The surface this nanobody covers on its target, a bacterial DUF5655 domain-containing protein, combines one face of a helix, aromatic side chains from neighbouring strands, an exposed strand edge and adjoining loops.

Target sequence: MNNPNVDEFLSSLKTFLKNYLTQYKIDFLIKTPKSLKANIHLNEKFFIAVRYNARNGRMDFSLIQDNKRIFGYDNLKEWHYHPYKNPSEHISCDKPSTDKILYEIKKVFEAAK

Starting nanobody: EVQLVESGGGLVQAGGSLRLSCAASGFTVDDYFMYWYRQAPGKQRVVVASISFSGIGGYSNSVKGRFTISRDNAKNTVYLQMNSLKPEDTAVYYCARENLRGLGGLTHWGQGTQVTVSS

Predicted complex (target, then binder):
Amino acid sequence: MNNPNVDEFLSSLKTFLKNYLTQYKIDFLIKTPKSLKANIHLNEKFFIAVRYNARNGRMDFSLIQDNKRIFGYDNLKEWHYHPYKNPSEHISCDKPSTDKILYEIKKVFEAAK
Amino acid sequence: EVQLVESGGGLVQAGGSLRLSCAASGFTVDDYFMYWYRQAPGKQRVVVASISFSGIGGYSNSVKGRFTISRDNAKNTVYLQMNSLKPEDTAVYYCARENLRGLGGLTHWGQGTQVTVSS
């Protein structure tokens, strides 16, 4: 039940990145035993912003195109996702695995690129 | 041609249940985010539930815990199980497919099915 530390989270994240993406570069903005902020660059226009806090389990995965979030999942308060152009309703969701999140980010990236 | 056909609406007393179906043709439902929207009289059409590519269900706060979205890929059909219905759930319910290209707007709507919840 304990939240993984950043090294454990990152090891798992890298495994899933290799499963779905052929080329990426990870840019670490913050990396401590308890906190991760990373940008995973897919090309010159797209990156995945990843934030993880091991103390409380807070996670945020956002696909960014030209500095605009176009898709993502986070668990601020509860798990939810951000559909593009749905400003009037909150859409909370069932808890996603990191594997499913990255699979879906790959699908959106392939459709948008 | 893309088509979405909703069914299963009707009149039900508060506290009751209904199951809506959305039969899709012209595309495969697990290749898109699929949505249920509803529109009450005089109100804007608002999202009720969604189901992602990998089957993750999402819900508006007003229906979370009472409604369940699901799909059957073999039948190319999306469902909305509505339990503990309330008069404020009265609306026309629409199935919709989101067009990922462009990342905006829903490209296809069904005709809608009326749900009326009496007190």

At the start, the binder's CDR2 makes most of the contacts. It meets the target helix around E104, touches target Y73 and Y81, and pairs with the target backbone at S92 and D94. CDR1 reaches target F71, Y81 and K107, while CDR3 rests against target Y84 and A111. Residues are numbered sequentially along each chain, not by an antibody scheme.

Each trial mutates the best design so far, called the template, and is compared with it. All structures and outcomes here come from a predictive model, so real binding may differ.

## Trial 1: positions 56, 59 and 98

The binder changes I to V at position 56, Y to R at position 59 and E to N at position 98. Predicted affinity is much higher, and this becomes the template.

R59 keeps the backbone pairing with target S92, adds a hydrogen bond to that backbone and forms a salt bridge with target D94. V56 keeps target C93 but trades Y73, P96 and K100 for Y81, while N98 loses a faint touch on target Y84. The salt bridge is a plausible cause, though no mutation is tested alone.

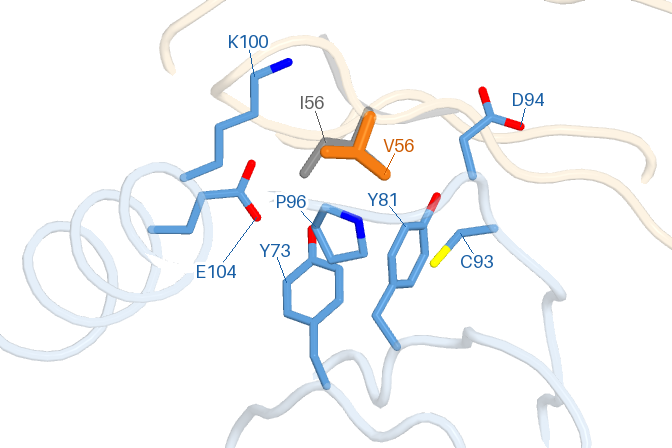
I to V at position 56, with the old side chain gray, the new one orange and target residues, including Y81, C93 and P96, blue. Each close-up shows one of several predicted models, with close polar atoms joined by dashes; only those that persist from model to model count as bonds in the text.

## Trial 2: positions 58, 59 and 105

Mutating G to A at position 58, R to Y at position 59 and G to A at position 105 is predicted to weaken binding greatly.

A58 settles against target Y81, I91 and C93, but its neighbour G57 loses its backbone hydrogen bond to target D94. Y59 gives up the salt bridge, and A105 has no lasting contact. Extra packing apparently cannot repay a looser hold on the strand edge.

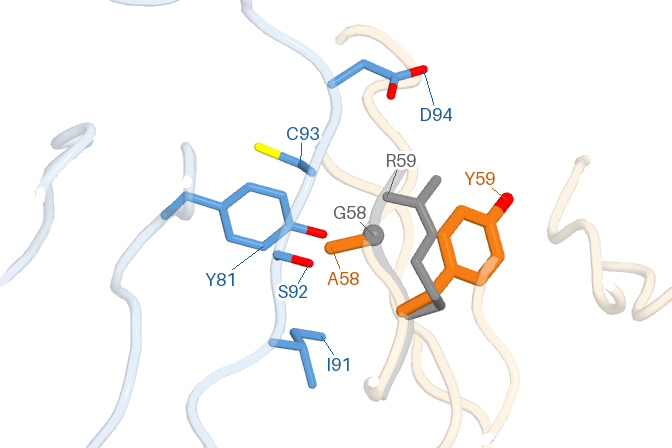
G to A at position 58 and R to Y at position 59, beside target Y81, S92 and D94.

## Trial 3: positions 31, 33 and 57

With D to G at position 31, F to Y at position 33 and G to P at position 57, the design is far less likely to bind, by the model.

No reliable complex emerges, so only the old contacts offer clues. Glycine cannot keep D31's salt bridge to target K107, and Y33 brings a hydroxyl toward target F71 and Y81. Proline restricts the backbone and lacks an amide hydrogen, which may disrupt pairing with target D94.

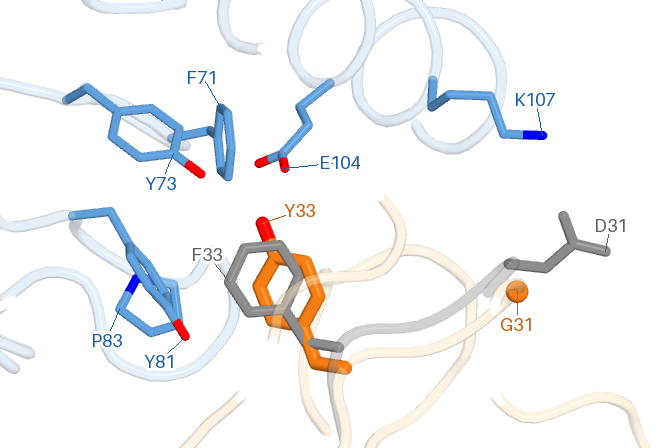
F to Y at position 33 and D to G at position 31, near target F71, Y81 and K107.

## Trial 4: positions 57, 59 and 105

The mutations are G to Y at position 57, R to G at position 59 and G to D at position 105. A much weaker binder is expected.

The model cannot place it with confidence. In the template, positions 57 and 59 pair with target D94 and S92, while G105 only grazes a target loop. Glycine at 59 removes the charge and may leave that pairing too flexible.

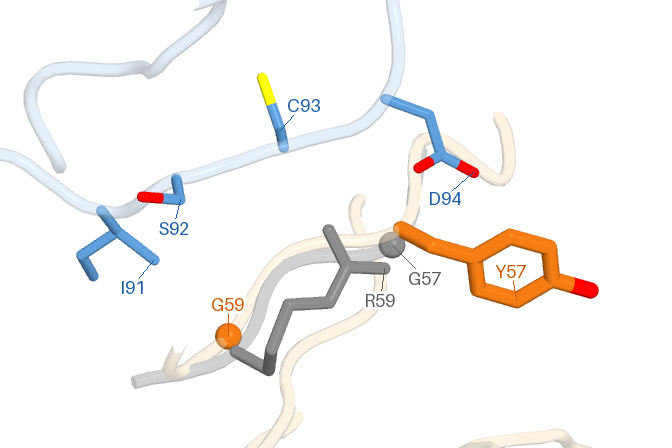
R to G at position 59 and G to Y at position 57, along target I91 to D94.

## Trial 5: position 101

Changing R to Y at position 101 leaves predicted affinity about the same, so the template keeps arginine.

R101 has no stable contact, whereas tyrosine lies against target K107, V108 and A111. Elsewhere, binder V56 gains target P96, and binder S50 loses a backbone hydrogen bond to target Y81. These shifts may cancel: added contacts need not improve a design.

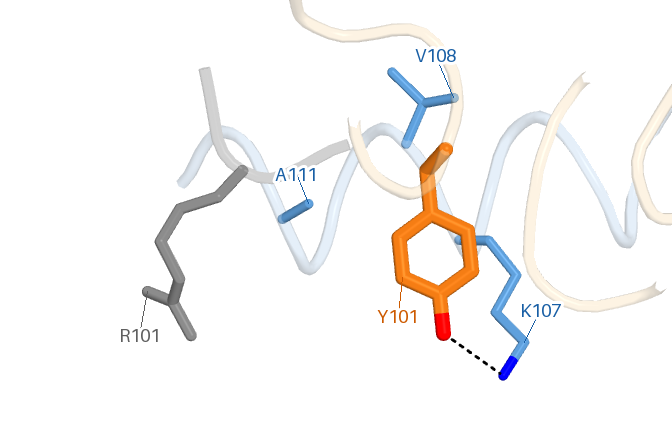
R to Y at position 101 near target K107, V108 and A111, with the old binder laid onto the new pose.

## Trial 6: positions 35, 52 and 104

This trial combines Y to F at position 35, S to R at position 52 and G to S at position 104. Predicted affinity is far lower.

The binding geometry becomes uncertain. Binder Y35 and G104 are marginal contacts in the template, but S52 hydrogen bonds to target E104. Arginine offers a complementary charge, yet may be too long for that space.

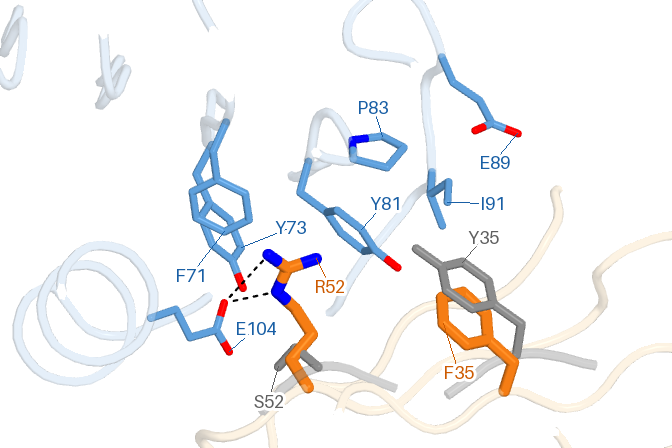
S to R at position 52 and Y to F at position 35, with target Y81, P83, I91 and E104.

## Trial 7: position 50

A single mutation, S to W at position 50, is predicted to weaken binding sharply.

The template's serine sits against target Y81 and hydrogen bonds to it. With tryptophan, the model finds no convincing arrangement, probably because a bulky ring replaces a small hydroxyl where the proteins approach closely.

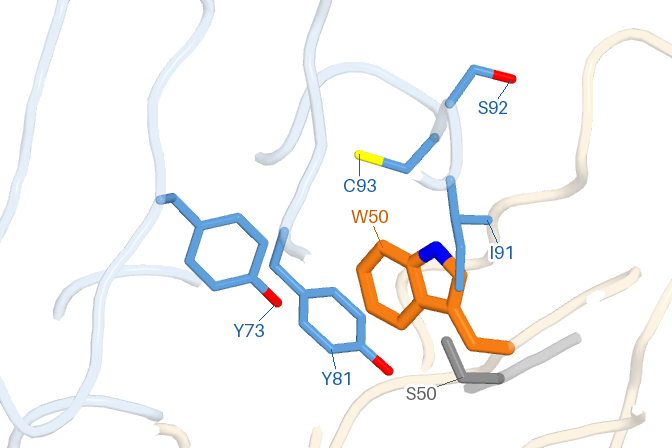
S to W at position 50, beside target Y73, Y81 and I91.

## Trial 8: position 56

After changing V to Y at position 56, the design is expected to be a far weaker binder.

Valine nestles against target Y81 and C93, while the tyrosine variant has no trustworthy placement. Since the starting isoleucine also fits, this site seems to accept branched aliphatic side chains more readily than a large polar ring.

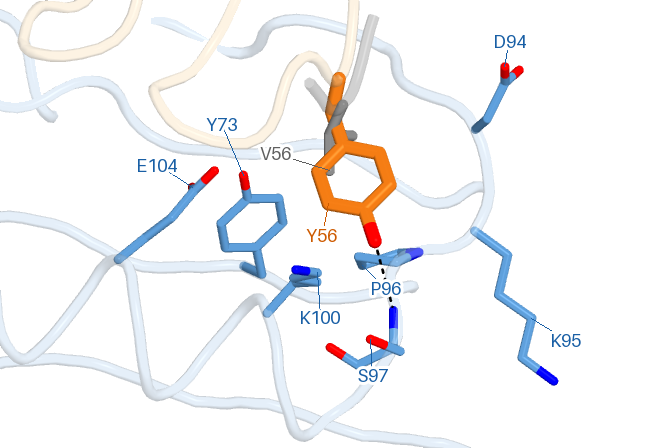
V to Y at position 56, near target Y73, P96 and K100.

## Trial 9: positions 53, 59 and 107

Here the binder changes F to I at position 53, R to Y at position 59 and T to D at position 107. By the model, it is much less likely to bind.

The new contacts cannot be read reliably. The mutations remove a ring that covers target E104, K107 and V108, along with the salt bridge to target D94. Binder T107 has no regular contact to lose.

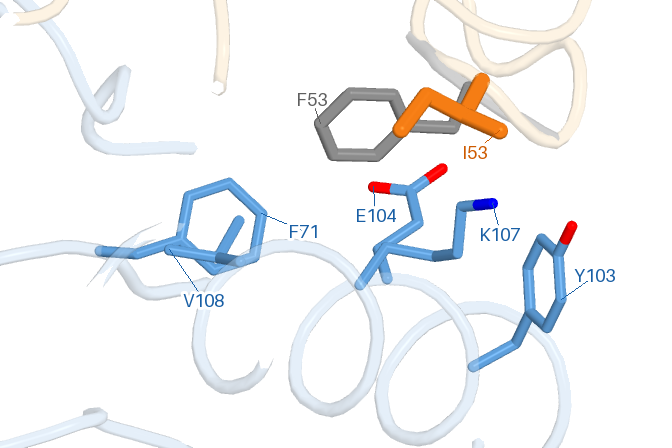
F to I at position 53, facing target E104, K107 and V108.

## Trial 10: positions 53, 59 and 105

F to I at position 53 and R to Y at position 59 now accompany G to T at position 105. Predicted affinity is lower than the template's.

I53 retains target E104 and K107 but loses V108. Y59 keeps only the backbone pairing with target S92, and T105 makes no consistent contact. The drop is milder than in trial 9, suggesting that the differing CDR3 mutations matter, although the contacts do not show how.

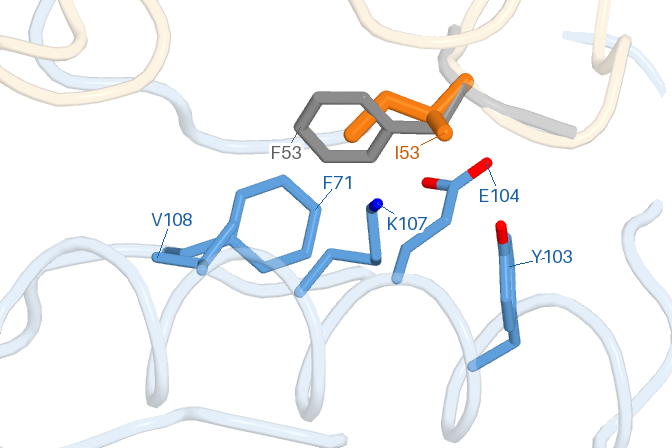
F to I at position 53, with target Y103, E104, K107 and V108.

## Trial 11: position 103

Mutating L to P at position 103 is predicted to strengthen binding, and the proline joins the template.

Leucine only brushes target Y84 and K85, and proline only K85, so contacts do not explain the gain. Proline may stiffen CDR3 in a suitable shape.

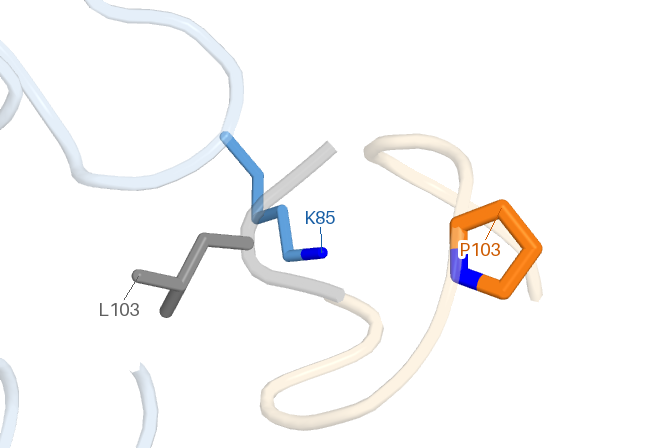
L to P at position 103 near target K85, with the old binder laid onto the new pose.

## Trial 12: positions 52, 53 and 57

This trial combines S to Q at position 52, F to I at position 53 and G to K at position 57. The result is expected to be a stronger binder, and all three are carried forward.

Where serine reaches only target E104, Q52 hydrogen bonds to target Y73, Y81 and E104 and lies against the latter two. I53 shifts to target Y103 and K107, and K57 preserves the backbone bond with target D94. Binder D31 loses its salt bridge, while binder F33 trades target Y81 and P83 for V108. Glutamine's longer, neutral reach may drive the gain, but it is not isolated.

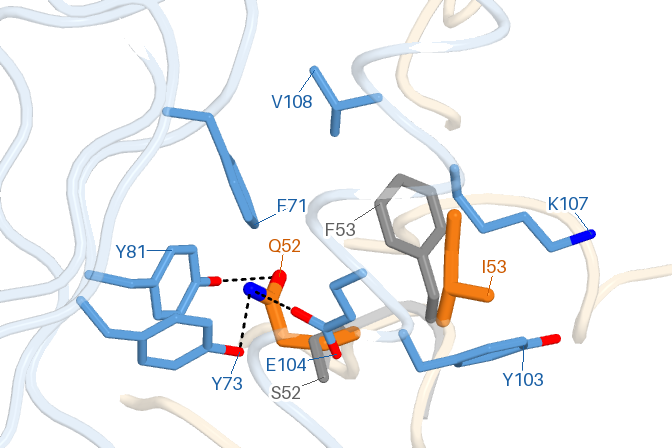
S to Q at position 52 and F to I at position 53, among target Y73, Y81, Y103, E104 and K107.

## Trial 13: positions 53, 58 and 103

With I to L at position 53, G to V at position 58 and P to L at position 103, predicted affinity is much lower.

The model settles on no clear complex. G58 lies close to target I91, S92 and C93, where valine may crowd the backbone pairing. L53 reshapes a contact with the target helix, and L103 undoes a favorable mutation.

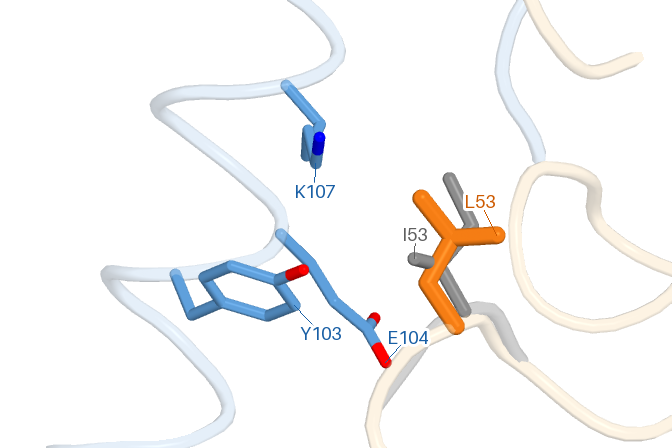
I to L at position 53 near target Y103, E104 and K107, with the variant laid onto the earlier design's pose.

## Trial 14: positions 53, 54 and 103

The mutations are I to W at position 53, S to V at position 54 and P to D at position 103. The model makes binding far less likely.

The variant's position on the target is unresolved. S54 sits against target K100 and E104 and hydrogen bonds to the glutamate, which valine's side chain cannot do. W53 may also be too bulky, and the CDR3 proline is gone.

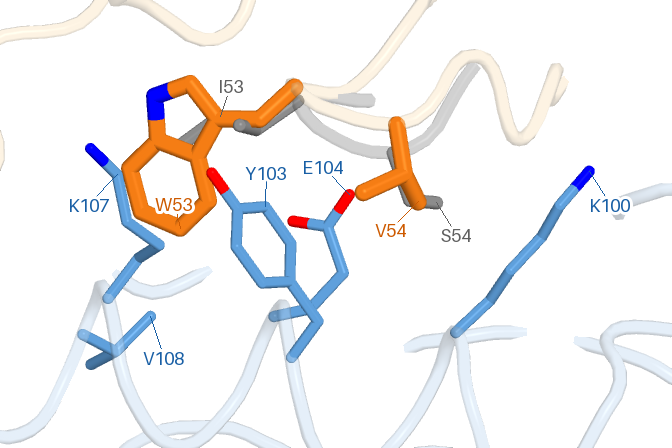
S to V at position 54 and I to W at position 53, against target K100, E104 and K107.

## Trial 15: positions 52, 57 and 59

Three starting residues return: Q to S at position 52, K to G at position 57 and R to Y at position 59. Together they are predicted to weaken binding greatly.

Backbone pairing with target S92 and D94 survives. However, S52 lacks the bonds to target Y73 and Y81, Y59 lacks the salt bridge, and binder V56 leaves target P96 and K100. The side chains thus appear to add much to the backbone's hold.

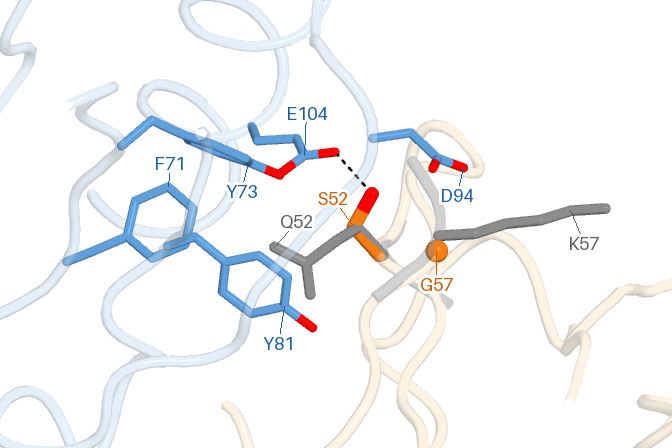
Q to S at position 52 and K to G at position 57, with target Y73, Y81, D94 and E104.

## Trial 16: positions 54, 59 and 105

Changing S to I at position 54, R to N at position 59 and G to E at position 105 is expected to give a much weaker binder.

There is no dependable structure to inspect. I54 lacks the hydroxyl for target E104, and N59 lacks the charge for target D94. Either loss could matter, as could replacing the flexible G105 near target K85.

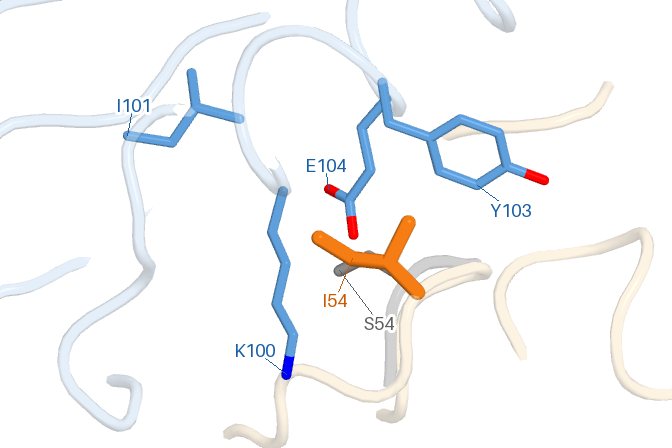
S to I at position 54 near target K100 and E104, with the variant laid onto the earlier design's pose.

## Trial 17: positions 53, 98 and 103

The binder changes I to R at position 53, N to I at position 98 and P to N at position 103. Its predicted affinity is far lower.

The modelled placement is again doubtful. Arginine puts a positive charge where I53 meets target Y103 and K107, and the lysine may repel it. I98 cannot supply asparagine's hydrogen bond to the backbone of target Y84, and N103 may relax CDR3.

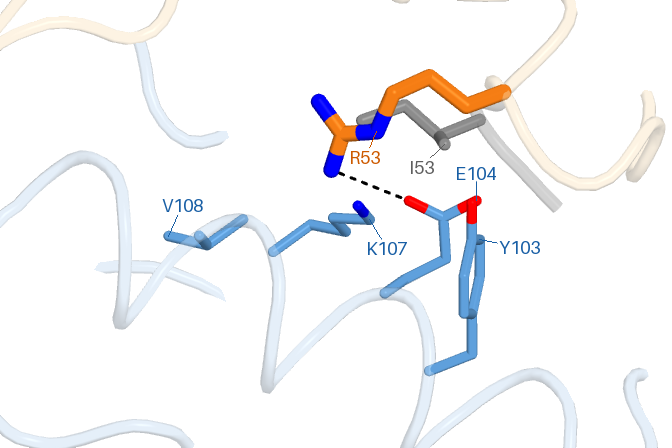
I to R at position 53, beside target Y103, E104, K107 and V108.

## Trial 18: position 102

A single mutation, G to Y at position 102, makes the design much less likely to bind, by the model.

Position 102 keeps its backbone hydrogen bond to target K85, but binder G104 loses its own bond to that residue. That is a small visible change for so large an effect. Glycine may permit a loop shape that tyrosine strains.

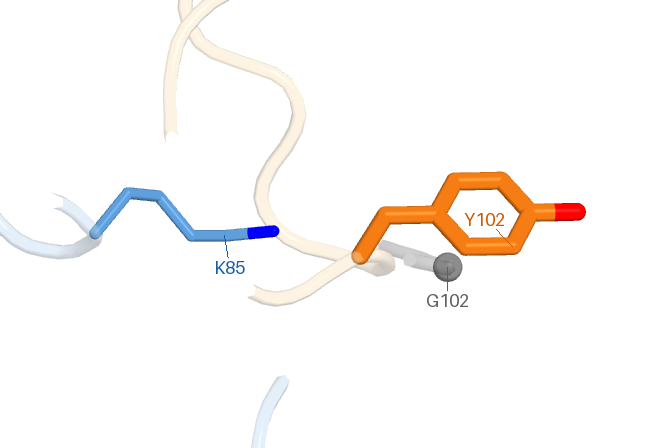
G to Y at position 102, next to target K85.

## The resulting design

The best design is the template from trial 12, with predicted affinity far higher than at the start. It carries Q52, I53, V56, K57 and R59 in CDR2, and N98 and P103 in CDR3.

Final nanobody: EVQLVESGGGLVQAGGSLRLSCAASGFTVDDYFMYWYRQAPGKQRVVVASIQISGVKGRSNSVKGRFTISRDNAKNTVYLQMNSLKPEDTAVYYCARNNLRGPGGLTHWGQGTQVTVSS

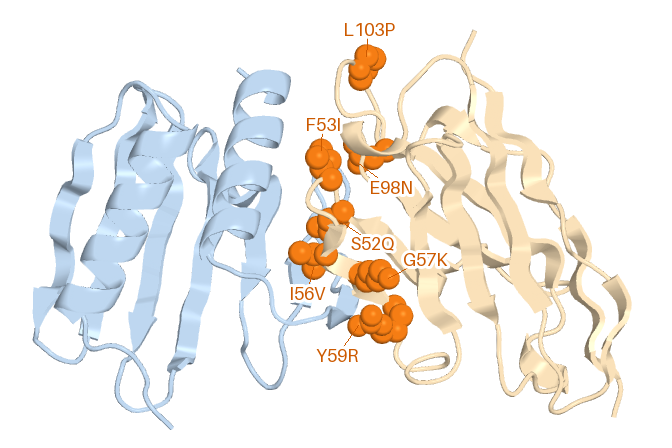
The whole final complex, with the target pale blue, the binder pale orange and side chains that differ from the start as orange spheres.

## What this target wants

The predictions favor an interface carried by CDR2, with the backbone at binder positions 57 and 59 paired to target D94 and S92. Arginine at 59 adds a salt bridge, and every variant replacing it fares worse, though always alongside other mutations. Glycine and lysine both support the pairing at 57.

Around target Y73, Y81 and E104, the favored binder side chains are neutral hydrogen bonders of the appropriate length: serine at 50 and 54, and glutamine at 52. Hydrophobic binder residues flank them, with phenylalanine at 33, a compact aliphatic at 56, and phenylalanine or isoleucine at 53, the latter favored only together with Q52 and K57. In CDR3, the predictions favor G102 and P103, in a loop that holds target K85 through backbone hydrogen bonds.

The clearest things to avoid, each tested alone, are tryptophan at binder position 50 and tyrosine at 56 or 102. Combined mutations also argue, less firmly, against arginine at 52 or 53, hydrophobic residues at 54, proline at 57 and side chains larger than glycine's at 58.